# Shaping a minibinder for a Burkholderiales substrate-binding protein

The target is a substrate-binding domain-containing protein from Burkholderiales.

Target sequence: MPGSDVPYVSIDHRQAGTDAVQYLINKGHRRIGFITSDERFLYARQRREGYHAALLRAGLAPAPELVCVTGDNSYAAGSQAAAKLLAVVDPPSAVFAVSDTLAIGAIKGFSKAGRRVPHDVAVMGFDDVPIAGIFEPGLTTVAQPMVELGAAAAEMLLALLDGQRPASRILQHQLVLRESV

Starting binder: MSALLYVNPSFPPDAEPDEDDDYPPGTVVSDGPITREEVVDALARILAFLGWTREDAEAYVDANR

Backbone model:
């Protein structure tokens, strides 16, 4: 719970980040990179908390050199993050990116460096945007229920306009398993 | 307070909050009772991924008031 009086509709970003990283751990990965954007946003901080929680639960020490904070949420930023992670001594075998845009950028960055996804490095995204399913490789990602979130937000906004105080809602995320992991 | 915290789905890549704002793009913050214009603006931002224009948001609000 955000601890605010403000009505909200969201997914559980911490749990979603935990689930994403737990899947990578279940696939045998132990050195898992994290690509994130500007952490002014609560959802980005919560996804990082989920990343940390999954590692700690598995007895894996977080490593600051495996966390890459980008300046924006662009394909180019994801590609640059991939290059930085490959320059780490003992590079990660899997990467969790806070968005599909960063994940797709990272796949391109790994490809430019001669690394095959998922064979040399696995990549997990977040959102399940339309291109995630048709990209090559298909992007393993966390799906947000986008239409349902939009519908709930619209209902809550109309209720607020009518002077009502709608209850906050948590909607469910899902892992979408494709070829990038 | 009438702020609504809506999760940024990370698309379109150019959706950004104001520079001093900790809120994702779909968030609405109002100094008092929320206004029709604030709701229209929020819906246009939140539902842009579905192809909604501001005109679609206006029509939706008007049809449901």
């Amino acid at each position: 719970m955000p601890g605010s009086d403000v009505p909200y509709v969201s997914i559980d970003h911490r749990q979603a980040g935990t689930d994403a990283v737990q899947y990578l751990i279940n696939k045998g990965h132990r050195r898992i990179g994290f690509i994130t954007s500007d952490e002014r946003f609560l959802y980005a901080r919560q996804r990082r908390e989920g990343y940390h929680a999954a590692l700690l639960r598995a007895g894996l020490a977080p490593a600051p050199e495996l966390v890459c904070v980008t300046g924006d949420n662009s394909y180019a930023a994801g590609s640059q993050a991939a290059a930085k992670l490959l320059a780490v001594v003992d590079p990660p075998s899997a990467v969790f990116a806070v968005s599909d845009t960063l994940a797709i950028g990272a796949i391109k960055g790994f490809s430019k460096a001669g690394r095959r996804v998922p064979h040399d490095v696995a990549v997990m995204g977040f959102d399940d945007v339309p291109i995630a399913g048709i990209f090559e490789p298909g992007l393993t990602t966390v799906a947000q229920p986008m239409v349902e979130l939009g519908a709930a937000a619209a209902e809550m906004l109309l209720a607020l306009l009518d002077g009502q105080r709608p209850a906050s809602r948590i909607l469910q995320h899902q892992l979408v398993l494709r070829e990038s992991v | 307070m009438s702020a609504l915290l809506y999760v940024n789905p990370s698309f379109p890549p150019d959706a950004e909050p104001d520079e001093d704002d900790d809120y994702p793009p779909g968030t609405v913050v109002s100094d008092g009772p929320i206004t029709r214009e604030e709701v229209v603006d929020a819906l246009a931002r939140i539902l842009a991924f579905l192809g909604w224009t501001r005109e679609d948001a206006e029509a939706y609000v008007d049809a449901n008031r």

Every structure and outcome here comes from computational prediction, not from laboratory measurement.

## Round 1

Binder P13 grazes target N73, while L43, in the binder's first helix, rests against target A154 and L157. What do P13→L and L43→F do?

The variant ranks lower, so the starting design remains the template on which mutations are made. Binder L13 finds no steady partner. F43 keeps the leucine's contacts, but binder V39 and I46 lose target L157 and A153, respectively. The ring may crowd its neighbours, though neither mutation is isolated.

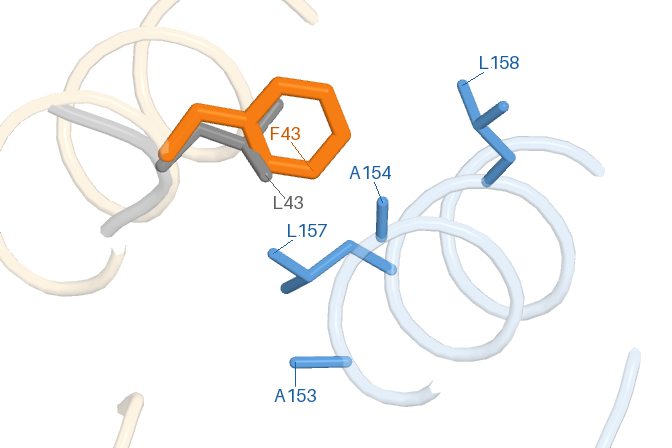
L43→F near target A154 and L157, with the old side chain gray, the new one orange and target residues blue. In every panel, a dashed line is a polar contact in that particular model; the description keeps to bonds found in a majority of the models.

## Round 2

Binder L5 forms a backbone hydrogen bond with target V9, and binder I34 lies against target L160 and L161. How do L5→I and I34→D fare?

They bring a large predicted loss. I5 now meets target A153, M156 and L157, while D34 only brushes target L161. A charge beside those leucines is a plausible cost, as is the rearranged strand.

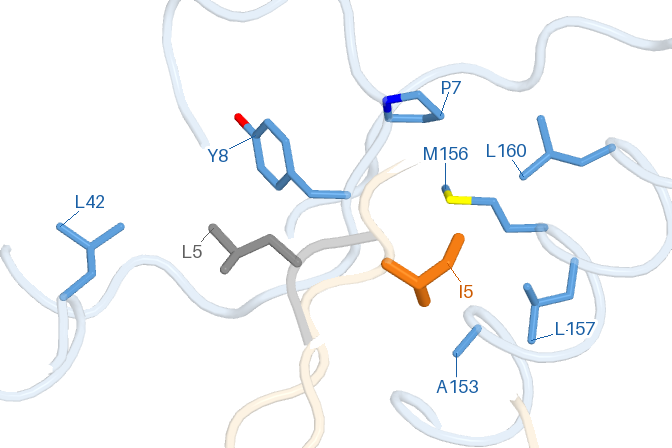
L5→I among target Y8, A153, M156 and L157.

## Round 3

In the binder's second helix, Y60 contacts target A154 and L158. What happens when Y60→F removes its hydroxyl?

The ranking hardly moves, and the template keeps Y60. Phenylalanine holds the same partners, suggesting that the ring does the work.

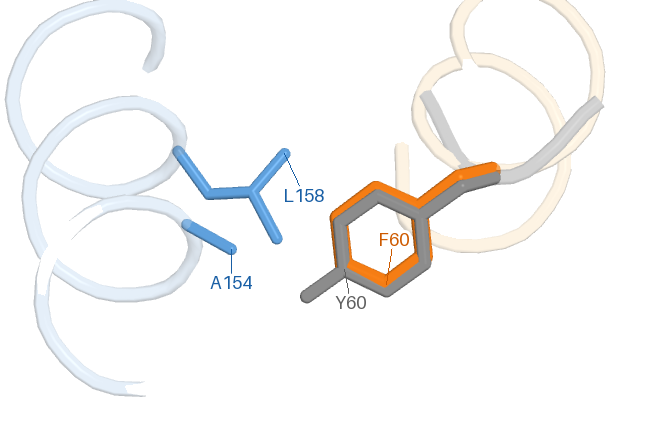
Y60→F beside target A154 and L158.

## Round 4

Binder L43 sits against target A154 and L157. What does L43→Y do alone?

It is predicted to weaken binding greatly, and the binder cannot be placed with confidence. A bulky, polar-tipped ring probably fits this hydrophobic spot poorly.

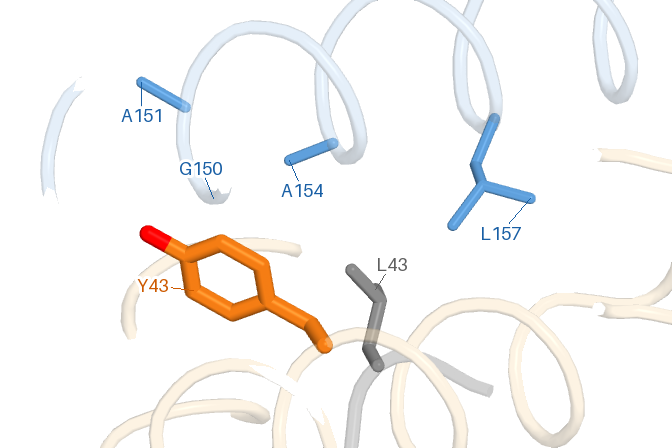
L43→Y near target G150, A154 and L157.

## Round 5

Along the binder's first strand, A3 touches target V6, L4 meets target Y8, A153, M156 and L157, and L5 pairs with target V9. Just beyond, binder V7 contacts target H13. What follows from A3→D, L4→P, L5→A and V7→R?

The design falls far behind in the prediction. The binder shifts, and none of the new residues holds a steady contact. Lost hydrophobic surface and proline's disruption of the strand could both contribute.

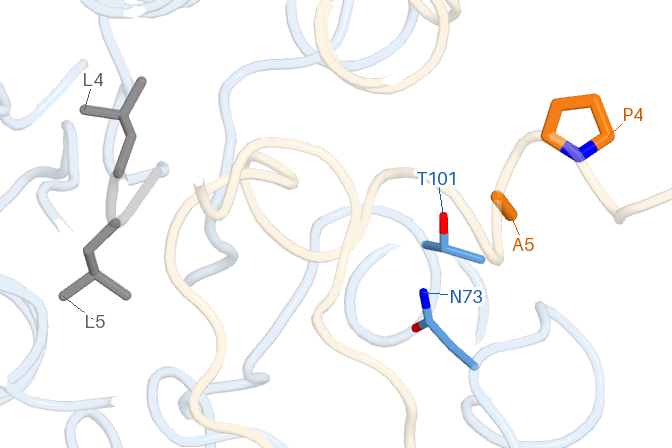
L5→A and L4→P near target N73 and T101, with the old binder overlaid on the new pose.

## Round 6

Binder S10 hydrogen-bonds to target D127, and binder R65 skims target L161. Do S10→K and R65→N change the ranking?

It stays about level, and neither is kept. K10 lies against target F41 and Y43, perhaps offsetting the lost bond, while N65 remains at the fringe.

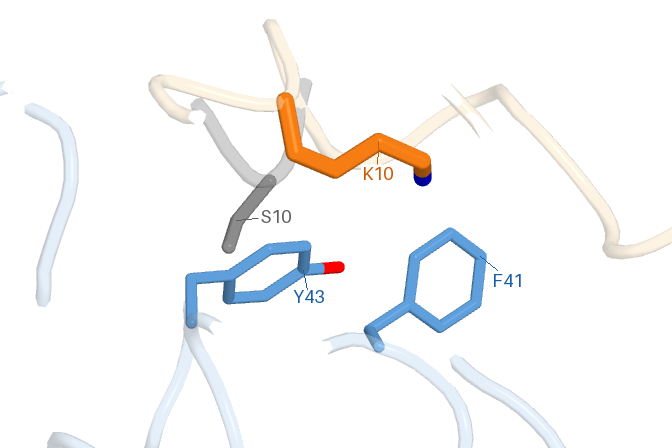
S10→K beside target F41 and Y43, with the old binder overlaid on the new pose.

## Round 7

Binder A3 touches target V6, the backbone of binder E19 bonds to target R40, and binder I34 covers target L160 and L161. Binder D22 has no steady partner. What about A3→D, E19→V, D22→Y and I34→M?

This is a far poorer predicted binder, with no reliable placement to explain why. A3→D also appears in round 5, but is never tested alone.

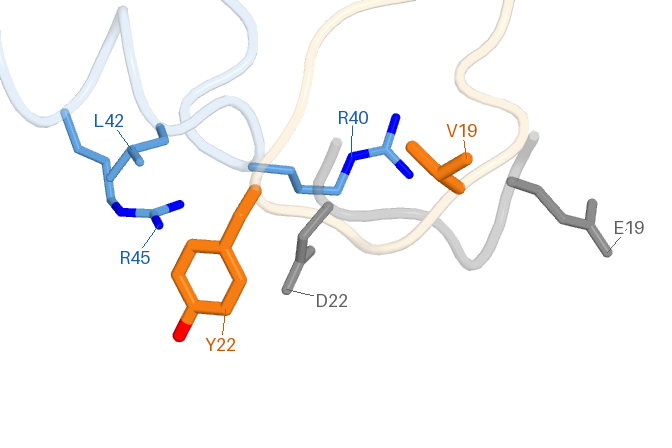
D22→Y and E19→V near target R40, L42 and R45.

## Round 8

Y6, just past the binder's first strand, leans on target L149. How does Y6→A compare?

It ranks higher and becomes the template. A6 touches target M1 and Y8 and forms backbone hydrogen bonds with target P7 and V9. Removing the ring may let this segment settle alongside the target's backbone.

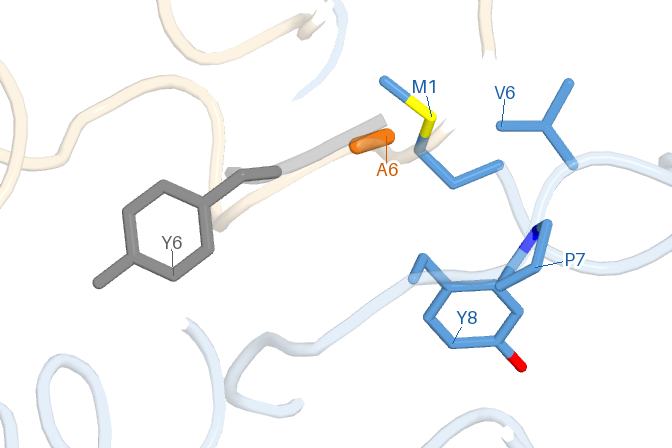
Y6→A near target M1, P7 and Y8, with the old binder overlaid on the new pose.

## Round 9

Binder A3 contacts target V6, and binder A6 pairs with target P7 and V9. In the binder's loops, P13 now meets target V129 and M146, and T35 grazes target L161. Where do A3→L, A6→L, P13→Q and T35→F lead?

The predicted loss is large. The modelled complex is too uncertain for its contacts to single out a cause.

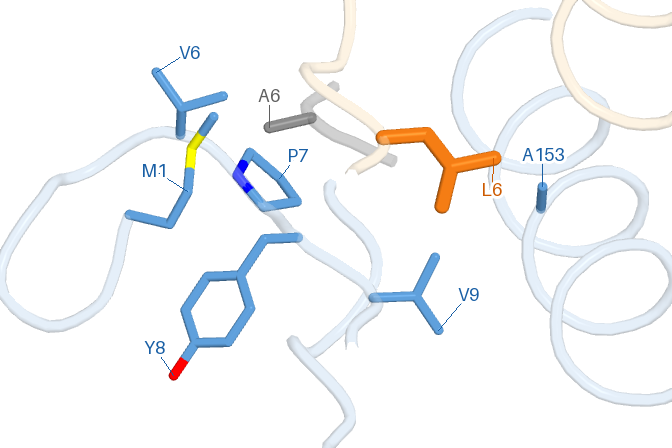
A6→L near target P7, Y8 and V9, with the variant overlaid on the template's pose.

## Round 10

Binder A6 pairs with target P7 and V9, binder P9 touches target Y43, and binder A15 has no steady contact. L47, in the binder's first helix, meets target G150. What comes of A6→Y, P9→W, A15→Y and L47→F?

Together they are predicted to strengthen binding, and all enter the template. Y6 keeps the backbone pairing and adds target L42, so that pairing does not require alanine. W9 covers target M146, L149 and G150, F47 spans target G150 and A154, and Y15 stays unengaged. The rings at 9 and 47 may fill space left by the target helix's small residues, though neither is isolated.

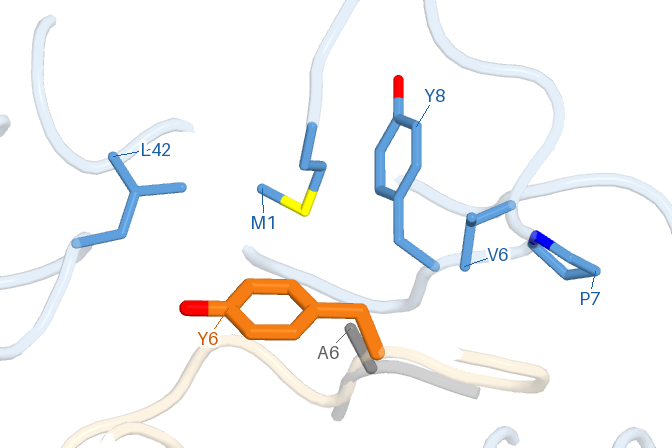
A6→Y among target M1, P7, Y8 and L42.

## Round 11

Binder N8 hydrogen-bonds with target V9, S10, H13, Y43 and Q46, while binder F47 covers target G150 and A154. What is the effect of N8→G and F47→Y?

The pair comes out behind in the prediction. G8 retains only the bonds made by its backbone, whereas Y47 keeps the ring's partners. Losing the asparagine's network is a likely cause, although the added hydroxyl may also matter.

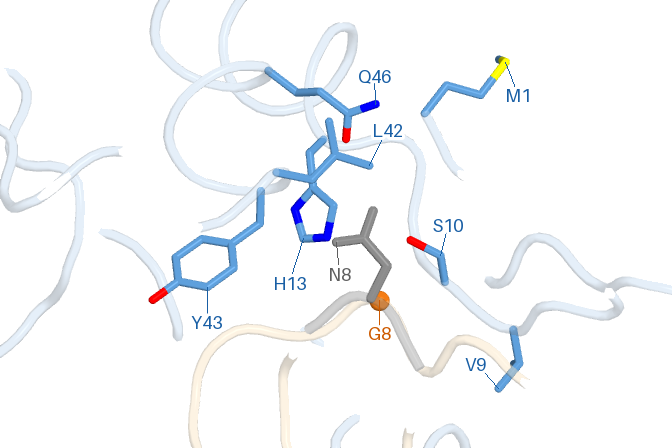
N8→G among target S10, H13, Y43 and Q46.

## Round 12

Binder Y60 still rests on target A154 and L158. How does Y60→L rank?

It ranks lower. Leucine scarcely reaches target A154 and loses target L158. Since phenylalanine is tolerated here, an aromatic ring probably supplies the necessary reach.

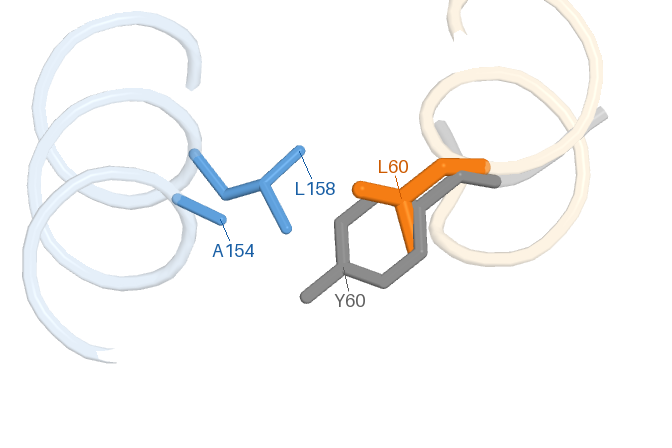
Y60→L beside target A154 and L158.

## Round 13

Binder A3 touches target V6, while F11, in a binder loop, now lacks a steady partner. What do A3→Y and F11→I bring?

They give a predicted gain and are carried forward. Y3 contacts target P2 as well as V6, and I11 just brushes target M146. The ring's wider coverage may help, but the two mutations cannot be separated.

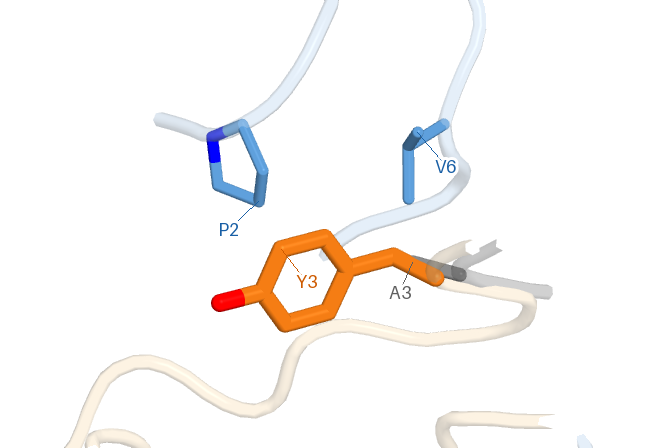
A3→Y beside target P2 and V6.

## Round 14

Binder Y6 touches target P2 and L42, binder V7 meets target V9, and binder S10 hydrogen-bonds to target R47, D127 and Q144. Binder F47 covers target G150 and A154. How do Y6→K, V7→F, S10→P and F47→L perform?

The variant ranks far lower. K6 keeps the backbone pairing but turns to target V6 and Y8, and F7 adds target A153. P10 loses the serine's bonds, and L47 loses target A154. Proline cannot donate hydrogen bonds, which may explain part of the drop.

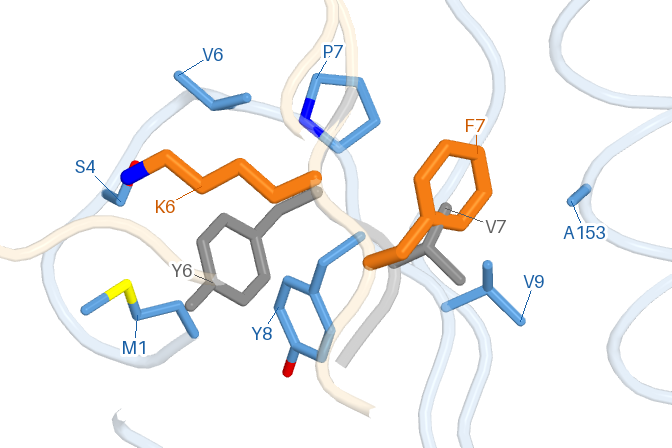
Y6→K and V7→F near target V6, Y8, V9 and A153.

## Round 15

Binder W9 lies across target M146, L149 and G150, and binder F47 across target G150 and A154. What happens with W9→N and F47→L?

Predicted binding weakens sharply. N9 trades the tryptophan's contacts for a hydrogen bond to target Q144, and L47 reaches only target G150. The new bond apparently cannot replace the rings' combined hydrophobic coverage.

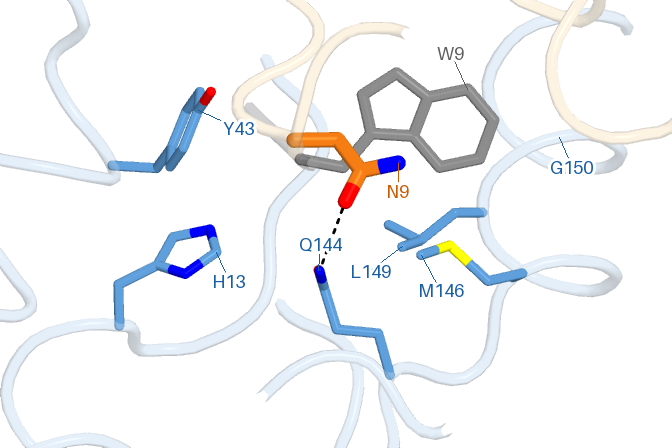
W9→N near target Q144, M146, L149 and G150.

## The final design

The template from round 13 is the best overall, and a far better predicted binder than the start. It carries A3→Y, P9→W, F11→I, A15→Y and L47→F, with tyrosine restored at position 6.

Final binder: MSYLLYVNWSIPPDYEPDEDDDYPPGTVVSDGPITREEVVDALARIFAFLGWTREDAEAYVDANR

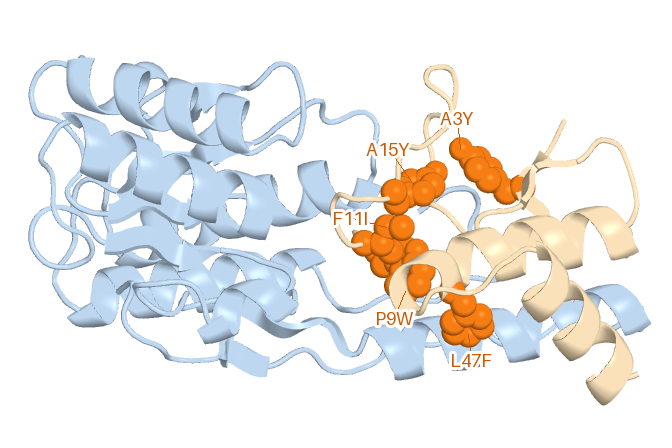
The final complex, with the target pale blue, the binder pale orange and side chains that differ from the start as orange spheres.

## What this target wants

The predictions favor hydrophobic coverage of the target's helical surface from M146 to L161. On the binder, that means rings at 9 and 47, which are only ever changed alongside other positions, tyrosine or phenylalanine at 60, leucine at 43 and a nonpolar residue such as isoleucine at 34.

They also favor an extended binder segment, with a ring at 3 and backbone pairing from position 6 to target P7 and V9. Binder N8 and S10 add compact hydrogen-bonding side chains, although an earlier template tolerates lysine at 10.

The clearest things to avoid in the binder are tyrosine at 43 and leucine at 60. Combined mutations also caution against phenylalanine at 43, aspartate at 3 or 34, proline at 4 or 10, glycine at 8, and removing both rings at 9 and 47.